Student: The target is an HTH marR-type domain-containing protein.

Its sequence is: MASAFKRRNLPHLLLRARETFMARFRPILREHGITEQQWRVLRTLNDTGDMEPNQLADACLILSPSLTRMLAAMEQSEMIVRTKSSVDQRRQVISLTAKSRQFLADVEPQVDAQYARIEAQLGRERLEALYTAIDEAIHLMETHTPMARFTGEE

The starting minibinder is: SRRRRRRRRRLRRIVRRMRRELRRQLRRARRRGHGGGSDRQQIENMLRRYPNPDENQVYFLNFFANKFFRAHGMPPAARRIYRAYRRYRRVLAQ

Folding the sequences together gives this model.
């Protein structure tokens, strides 16, 4: 007799949803020889501007040791540059190269077309309901995350 | 179209209010001793760099603002910025 969990596996459901959406974009990435994690780095820098590696790791949801290795490879491939912070020269700032900015501009129409297809399949209201549900779940869950460990005020 | 122009004007108003509120809460944080740090710097850089942010930039302003204010014991500030982000999303979807 197998153990019966009382709840459907929500993290697995979210993983399946993520994979379903990513399947739309993988052909674009494959065509250009870009891994999904590299794509997250490029998109995040494009959407936020230059940032420090620790912030980039958080924004991209990439573990810091993995990001460190990736940034070295990406710099060698001329996708990013690393410069010293004007505020604190012990810190580095990660920036897109002109090559990467041009690449993002070149693929933008293909990416936009996939979003248009997703919207056509789901409908605008259903797609927005999905964004809303995920945003609110994350906001509420992060409100109850052990924030006391970060503040130390407790 | 006329409908799209109205929506763009509403979105700009919401963003202006969100930016004002964010700057107000950053000043409150500074008065409480939280005037530095990488997350604060990123927020300030984005505010300067993107006076008319697009959908993705608005999302990341909310992301970093919530991260910063929650880390510094200011949940009401985080909620105010999140509410502004929700207003933006609702209008964007119309």
């Amino acid at each position: 007799m197998a153990s019966a969990f009382k709840r459907r596996n929500l993290p697995h459901l979210l993983l399946r949803a993520r994979e379903t959406f990513m399947a739309r974009f993988r052909p674009i990435l494959r065509e250009h020889g870009i891994t999904e994690q590299q794509w997250r780095v490029l998109r995040t820098l494009n959407d936020t501007g230059d940032m420090e590696p620790n912030q980039l790791a958080d924004a991209c949801l990439i573990l810091s040791p993995s990001l460190t290795r990736m940034l070295a490879a990406m710099e060698q491939s001329e996708m990013i540059v690393r410069t010293k912070s004007s505020v604190d020269q012990r810190r580095q700032v990660i920036s897109l190269t002109a090559k990467s900015r041009q690449f993002l501009a070149d693929v933008e129409p293909q990416v936009d077309a996939q979003y248009a297809r997703i919207e056509a399949q789901l409908g605008r209201e259903r797609l927005e309901a999905l964004y809303t549900a995920i945003d609110e779940a994350i906001h509420l869950m992060e409100t109850h995350t052990p924030m006391a460990r970060f503040t130390g005020e407790e | 179209s006329r409908r799209r122009r109205r929506r763009r004007r509403r979105l700009r108003r919401i963003v202006r209010r969100m930016r004002r509120e964010l700057r107000r809460q950053l000043r409150r944080a500074r008065r409480r001793g939280h005037g530095g740090g990488s997350d604060r710097q990123q927020i300030e850089n984005m505010l300067r760099r993107y006076p008319n942010p697009d959908e993705n930039q608005v999302y990341f302003l909310n992301f970093f603002a919530n991260k910063f204010f929650r880390a510094h014991g200011m949940p009401p500030a985080a909620r105010r910025i999140y509410r502004a982000y929700r207003r933006y999303r609702r209008v964007l979807a119309q």

Tutor: All the structures and binding effects discussed here come from computation, not measurement.

Student: How does the binder fare with N66Q/F69Y/R70N/Y82N?

Tutor: It comes out behind in the prediction, so the starting design remains the incumbent. In binder helix 3, R70 forms a salt bridge and a backbone hydrogen bond with target E142, whereas N70 only grazes target T143. In helix 4, N82 hydrogen-bonds to target H139 but loses the tyrosine's hold on target E136. Binder Q66 also bonds to that histidine, and position 69 makes no lasting contact either way. The new bonds apparently cannot offset the losses, though no single replacement can be blamed.

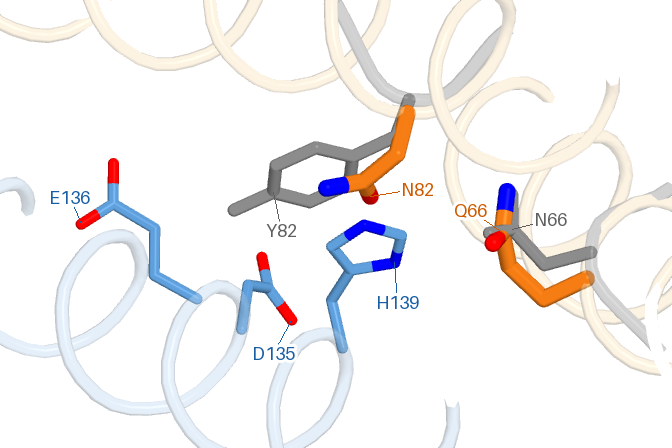
Y82N and N66Q beside target D135, E136 and H139, with old side chains gray, new ones orange and target residues blue. Here and below, any dashes link polar atoms that lie close in one sampled model; some don't hold up in repeat predictions, and the text doesn't count them.

Student: What about N56Q/F63W, both in helix 3?

Tutor: The pair is predicted to be harmless, and the incumbent stays. Binder Q56 rests against target D47 as the asparagine does. The larger ring at 63 reaches beyond target A59 to D58 and H144, but binder F60 loses touch with target T44. The gains and losses may cancel.

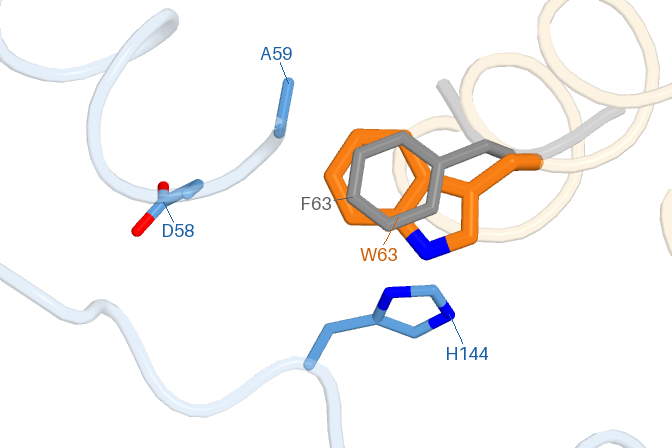
F63W with target D58, A59 and H144.

Student: And reversing a charge in helix 4 with R79E?

Tutor: That is predicted to be harmful. The glutamate hydrogen-bonds to target H139, which the arginine only brushes. However, binder Y82 loses its contacts with target E136 and H139 and bonds to target D135 instead. Disturbing that ring probably costs more than the new bonds return.

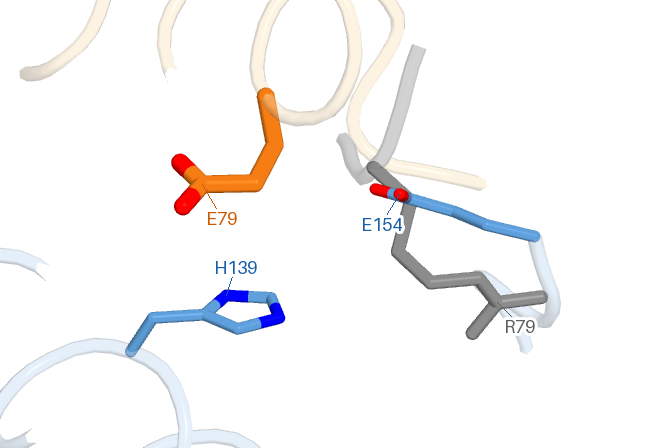
R79E with target H139 and E154.

Student: How does R7K/F64M/R70K/Q94E compare?

Tutor: In the prediction it falls behind the incumbent. In helix 3, methionine at 64 lies against target T48, where the phenylalanine meets target M51. Binder K70 keeps the positive charge but leaves target E142 for T143, so lysine need not reproduce an arginine's contacts. Binder position 7 still puts a like charge near target R124, which position 94 still hardly reaches. The cost cannot be assigned to one change.

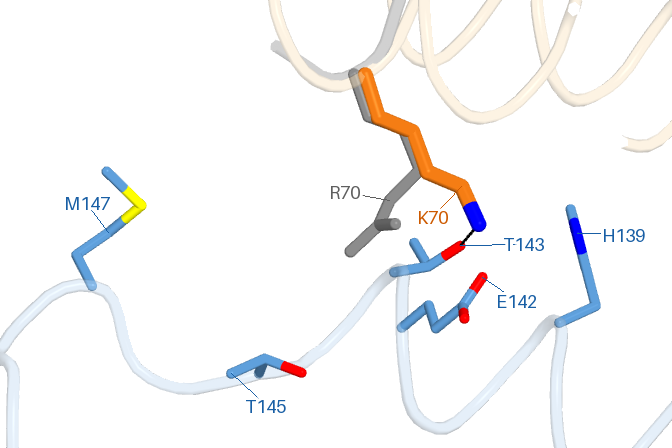
R70K with target H139, E142, T143, T145 and M147.

Student: What does M46T/F63K do?

Tutor: It is predicted to be harmful. Binder M46 in helix 2 sits against target T48, and binder F63 against target A59, while the shorter threonine and the charged lysine make only glancing contact. Binder S38 and Q42 also lose hydrogen bonds to target E52 and T48, respectively. This patch seems to prefer substantial nonpolar side chains, which may also steady the neighboring bonds.

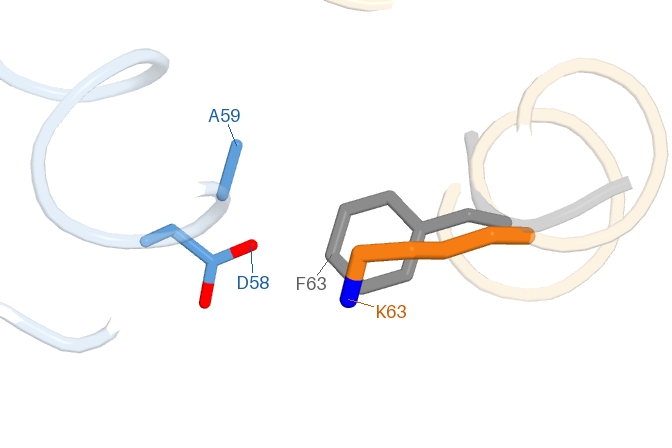
F63K with target D58 and A59.

Student: And the design with A71R/Y82E?

Tutor: It comes out far behind in the prediction. Binder R71, in helix 3, adds only a faint touch on target D58. Binder E82 still meets target H139 but gives up the tyrosine's packing and backbone hydrogen bond with target E136. Trading a ring for a negative charge near the target's acidic D135 and E136 is a plausible cause, although that replacement is not isolated.

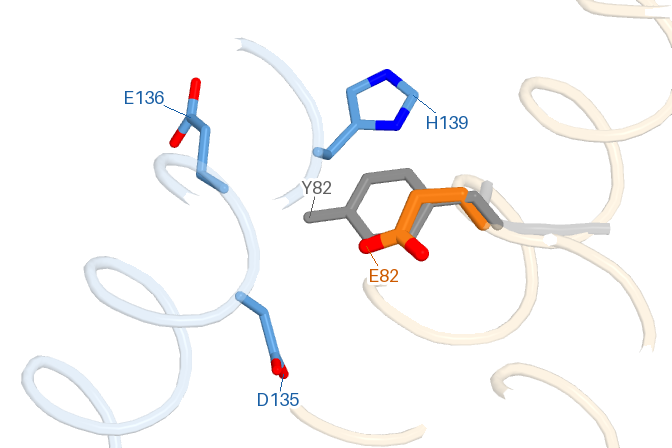
Y82E with target D135, E136 and H139.

Student: What happens with D39N in helix 2?

Tutor: It is predicted to be harmless, and is not carried forward. Either side chain just skims target Q55, so the charge here seems to matter little. Binder K67 loses its packing against target D58 without evident cost.

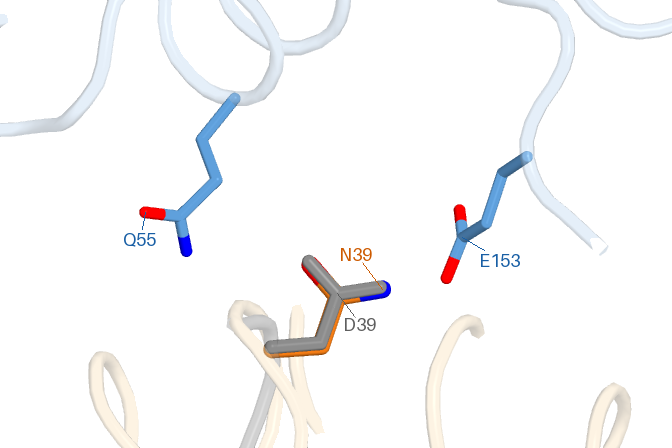
D39N with target Q55 and E153.

Student: How about Y50F/F63Y/Y82W/R87E?

Tutor: This design comes out ahead in the prediction and becomes the incumbent. Binder W82 spreads across target D135, E136 and H139 and hydrogen-bonds to the histidine. In a binder loop, F50 gives up the tyrosine's bond to the backbone of target G49 but covers target D47 as well as T48. Binder Y63 stays on target A59, and position 87 has no stable contact before or after. Broader aromatic coverage is a likely explanation, but the credit belongs to the set.

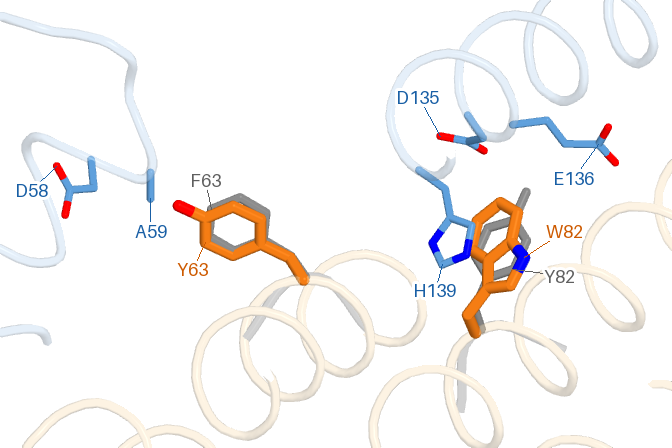
Y82W and F63Y with target D58, A59, D135, E136 and H139.

Student: From there, what does G37A/Q42R/N56Q/F60L give?

Tutor: A design that is behind in the prediction. In helix 3, F60 spans target T44, D47 and T48, while leucine keeps only D47. Binder R42 lies along target M51 and Q55 but lacks the glutamine's bonds to the backbone of target T48 and D50. Binder A37 loses the glycine's slight contact with target R91, and its neighbor S38 loses bonds to target E52 and R91. Binder Q56 stays on target D47. Both thinner packing and lost hydrogen bonds could contribute.

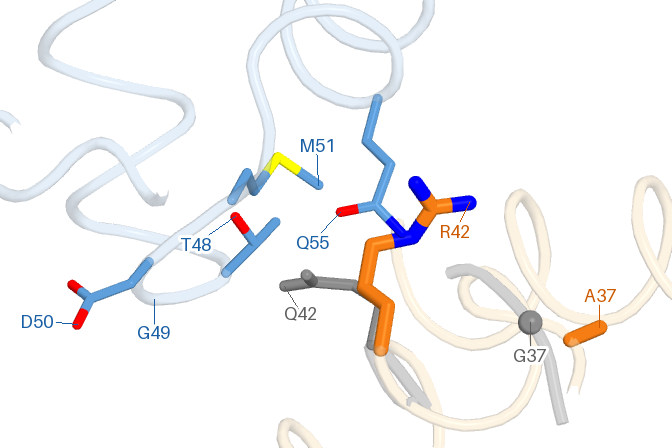
Q42R and G37A with target T48, G49, D50, M51 and Q55.

Student: What about R70Y alone?

Tutor: It comes out level in the prediction, so the incumbent keeps arginine. The salt bridge to target E142 disappears and the ring settles against target T143. Either the packing compensates or the bridge is worth little.

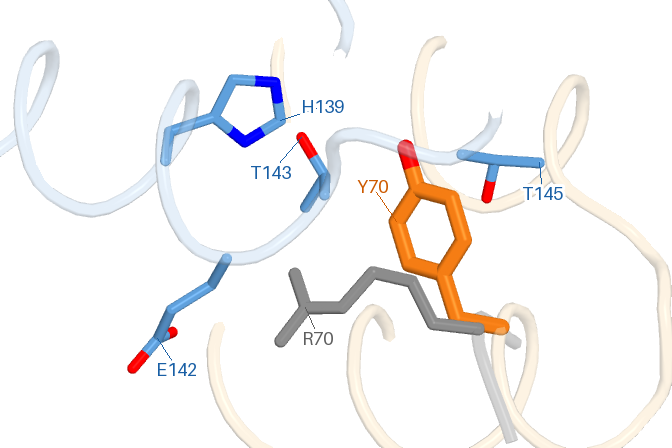
R70Y with target H139, E142, T143 and T145.

Student: And R49E/A93I?

Tutor: Together they are predicted to be harmful. Glutamate at 49, in helix 2, removes a like-charge pairing with target R101 but largely loses contact with target G49. Isoleucine at 93, in helix 4, meets target E128 just as alanine does. Binder S38 and W82 lose hydrogen bonds to target R91 and H139, respectively. These losses may outweigh any relief from repulsion.

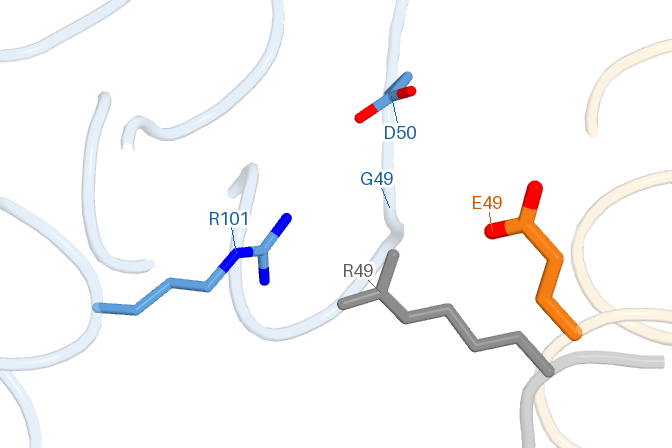
R49E with target G49, D50 and R101.

Student: How does F60W fare?

Tutor: It is predicted to be helpful and joins the incumbent. Tryptophan retains the contacts with target T44, D47 and T48 and extends to target A59. Binder R70 also regains a bond to the backbone of target E142. This replacement stands alone, so it earns the credit, probably because its larger ring covers the patch more fully.

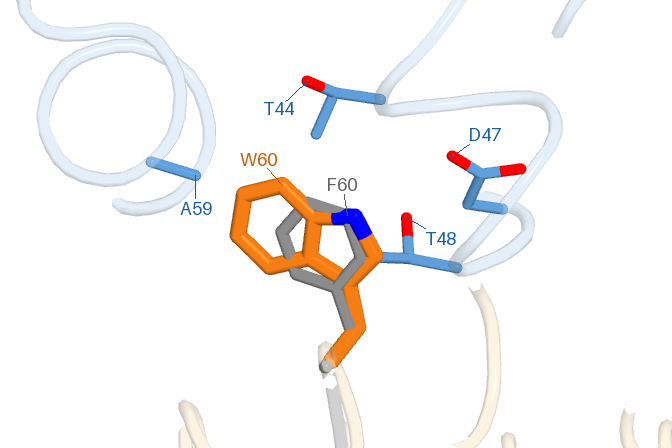
F60W with target T44, D47, T48 and A59.

Student: What does W60K do at that same position?

Tutor: The prediction puts it behind, so tryptophan stays. Lysine reaches target D47 and T48 but not T44 or A59. Binder Y63 also leaves target A59 and bonds to target D58. A slender, charged chain seems a poor substitute for a broad ring here.

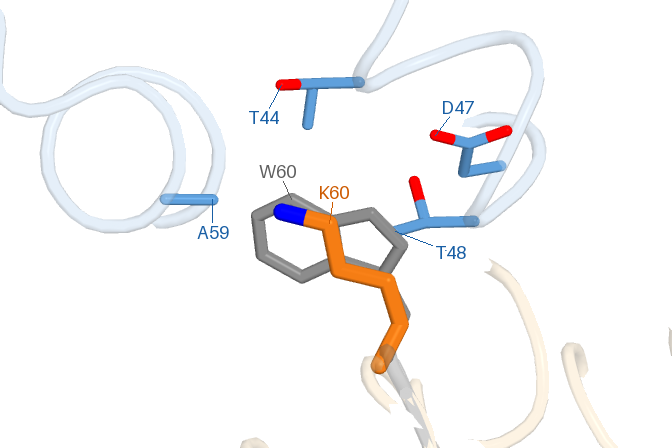
W60K with target T44, D47, T48 and A59.

Student: And R89N/Q94E, near the binder's C-terminus?

Tutor: They are predicted to be harmless, leaving the incumbent unchanged. Binder N89 loses the arginine's salt bridge to target E128 and its packing against target Y131, and merely grazes target D135. Binder position 94 loses a backbone hydrogen bond to target R124. The contacts do not explain why this costs so little.

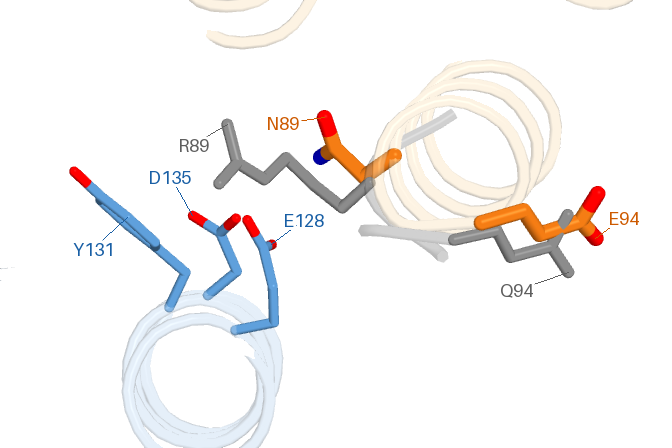
R89N and Q94E with target E128, Y131 and D135.

Student: What is the result of R70Q?

Tutor: A tie in the prediction, so it is not adopted. The arginine lies against target E142 and bonds to its backbone, whereas glutamine only brushes target E142, T143 and P146. Together with R70Y, this suggests that the arginine's contacts are dispensable.

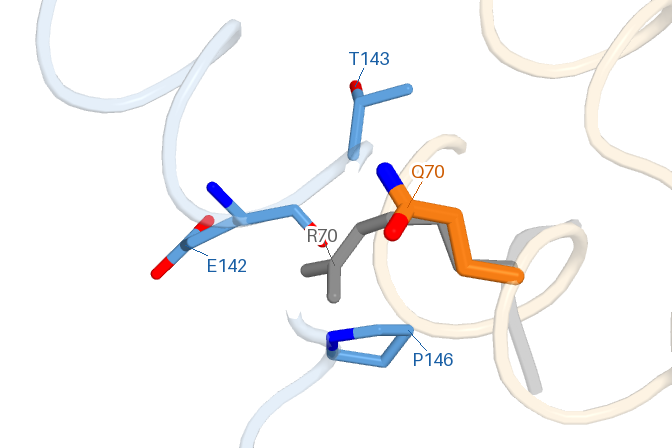
R70Q with target E142, T143 and P146.

Student: How does N66Q/R79E turn out?

Tutor: It comes out ahead in the prediction, and both replacements are kept. Neither position has a steady target contact in the incumbent; now binder E79 hydrogen-bonds to target H139 and binder Q66 lightly touches it. On the starting design, R79E pulls binder Y82 off that histidine, but here W82 keeps its packing. The different surroundings may explain the reversal, though Q66 could also contribute.

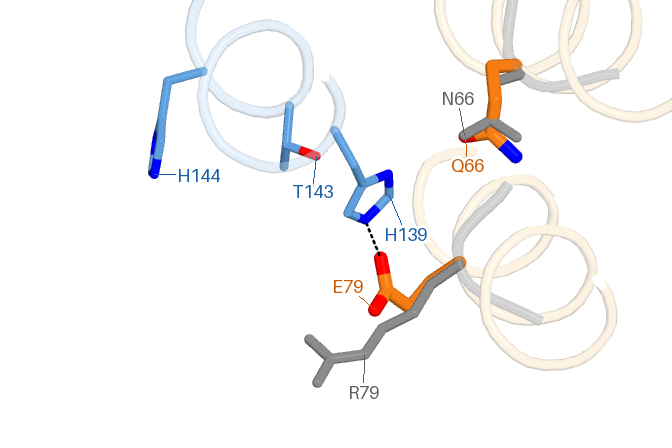
N66Q and R79E with target H139, T143 and H144.

Student: Which design is best overall?

Tutor: This one, carrying Y50F/F60W/F63Y/N66Q/R79E/Y82W/R87E. It comes out far ahead of the start in the prediction, with a confidently modelled interface.

Its sequence is: SRRRRRRRRRLRRIVRRMRRELRRQLRRARRRGHGGGSDRQQIENMLRRFPNPDENQVYWLNYFAQKFFRAHGMPPAAERIWRAYREYRRVLAQ

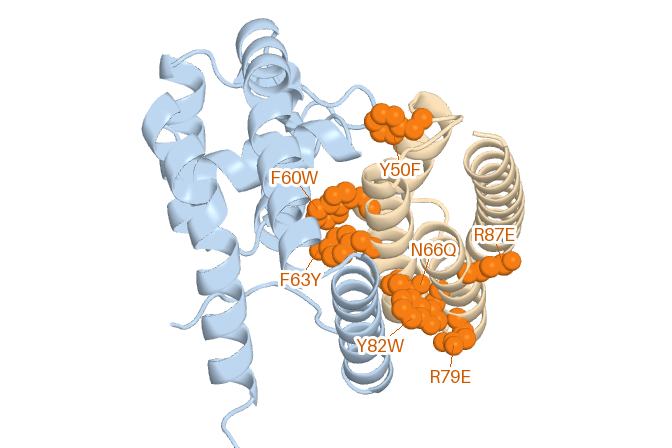
The whole final complex, with the target pale blue, the binder pale orange and side chains that differ from the start as orange spheres.

Student: So what does this target want from a binder?

Tutor: The predictions favor broad aromatic side chains on two patches. The first, around target T44, D47, T48, M51 and A59, takes tryptophan at binder position 60, the best-supported choice, surrounded by M46 and rings at 50, 63 and 64. Beside it, the binder's polar S38 and Q42 supply hydrogen bonds. The second, at target D135, E136 and H139, takes binder W82 and Y85, with E79 bonding to the histidine in the company of Q66 and W82.

The predictions disfavor lysine at binder position 60, and combinations that remove the rings at 60, 63, 64 or 82, especially the one placing glutamate at 82 beside the target's acids. Salt bridges from binder positions 70 and 89 appear optional, and a new hydrogen bond seems a poor trade when it costs aromatic packing.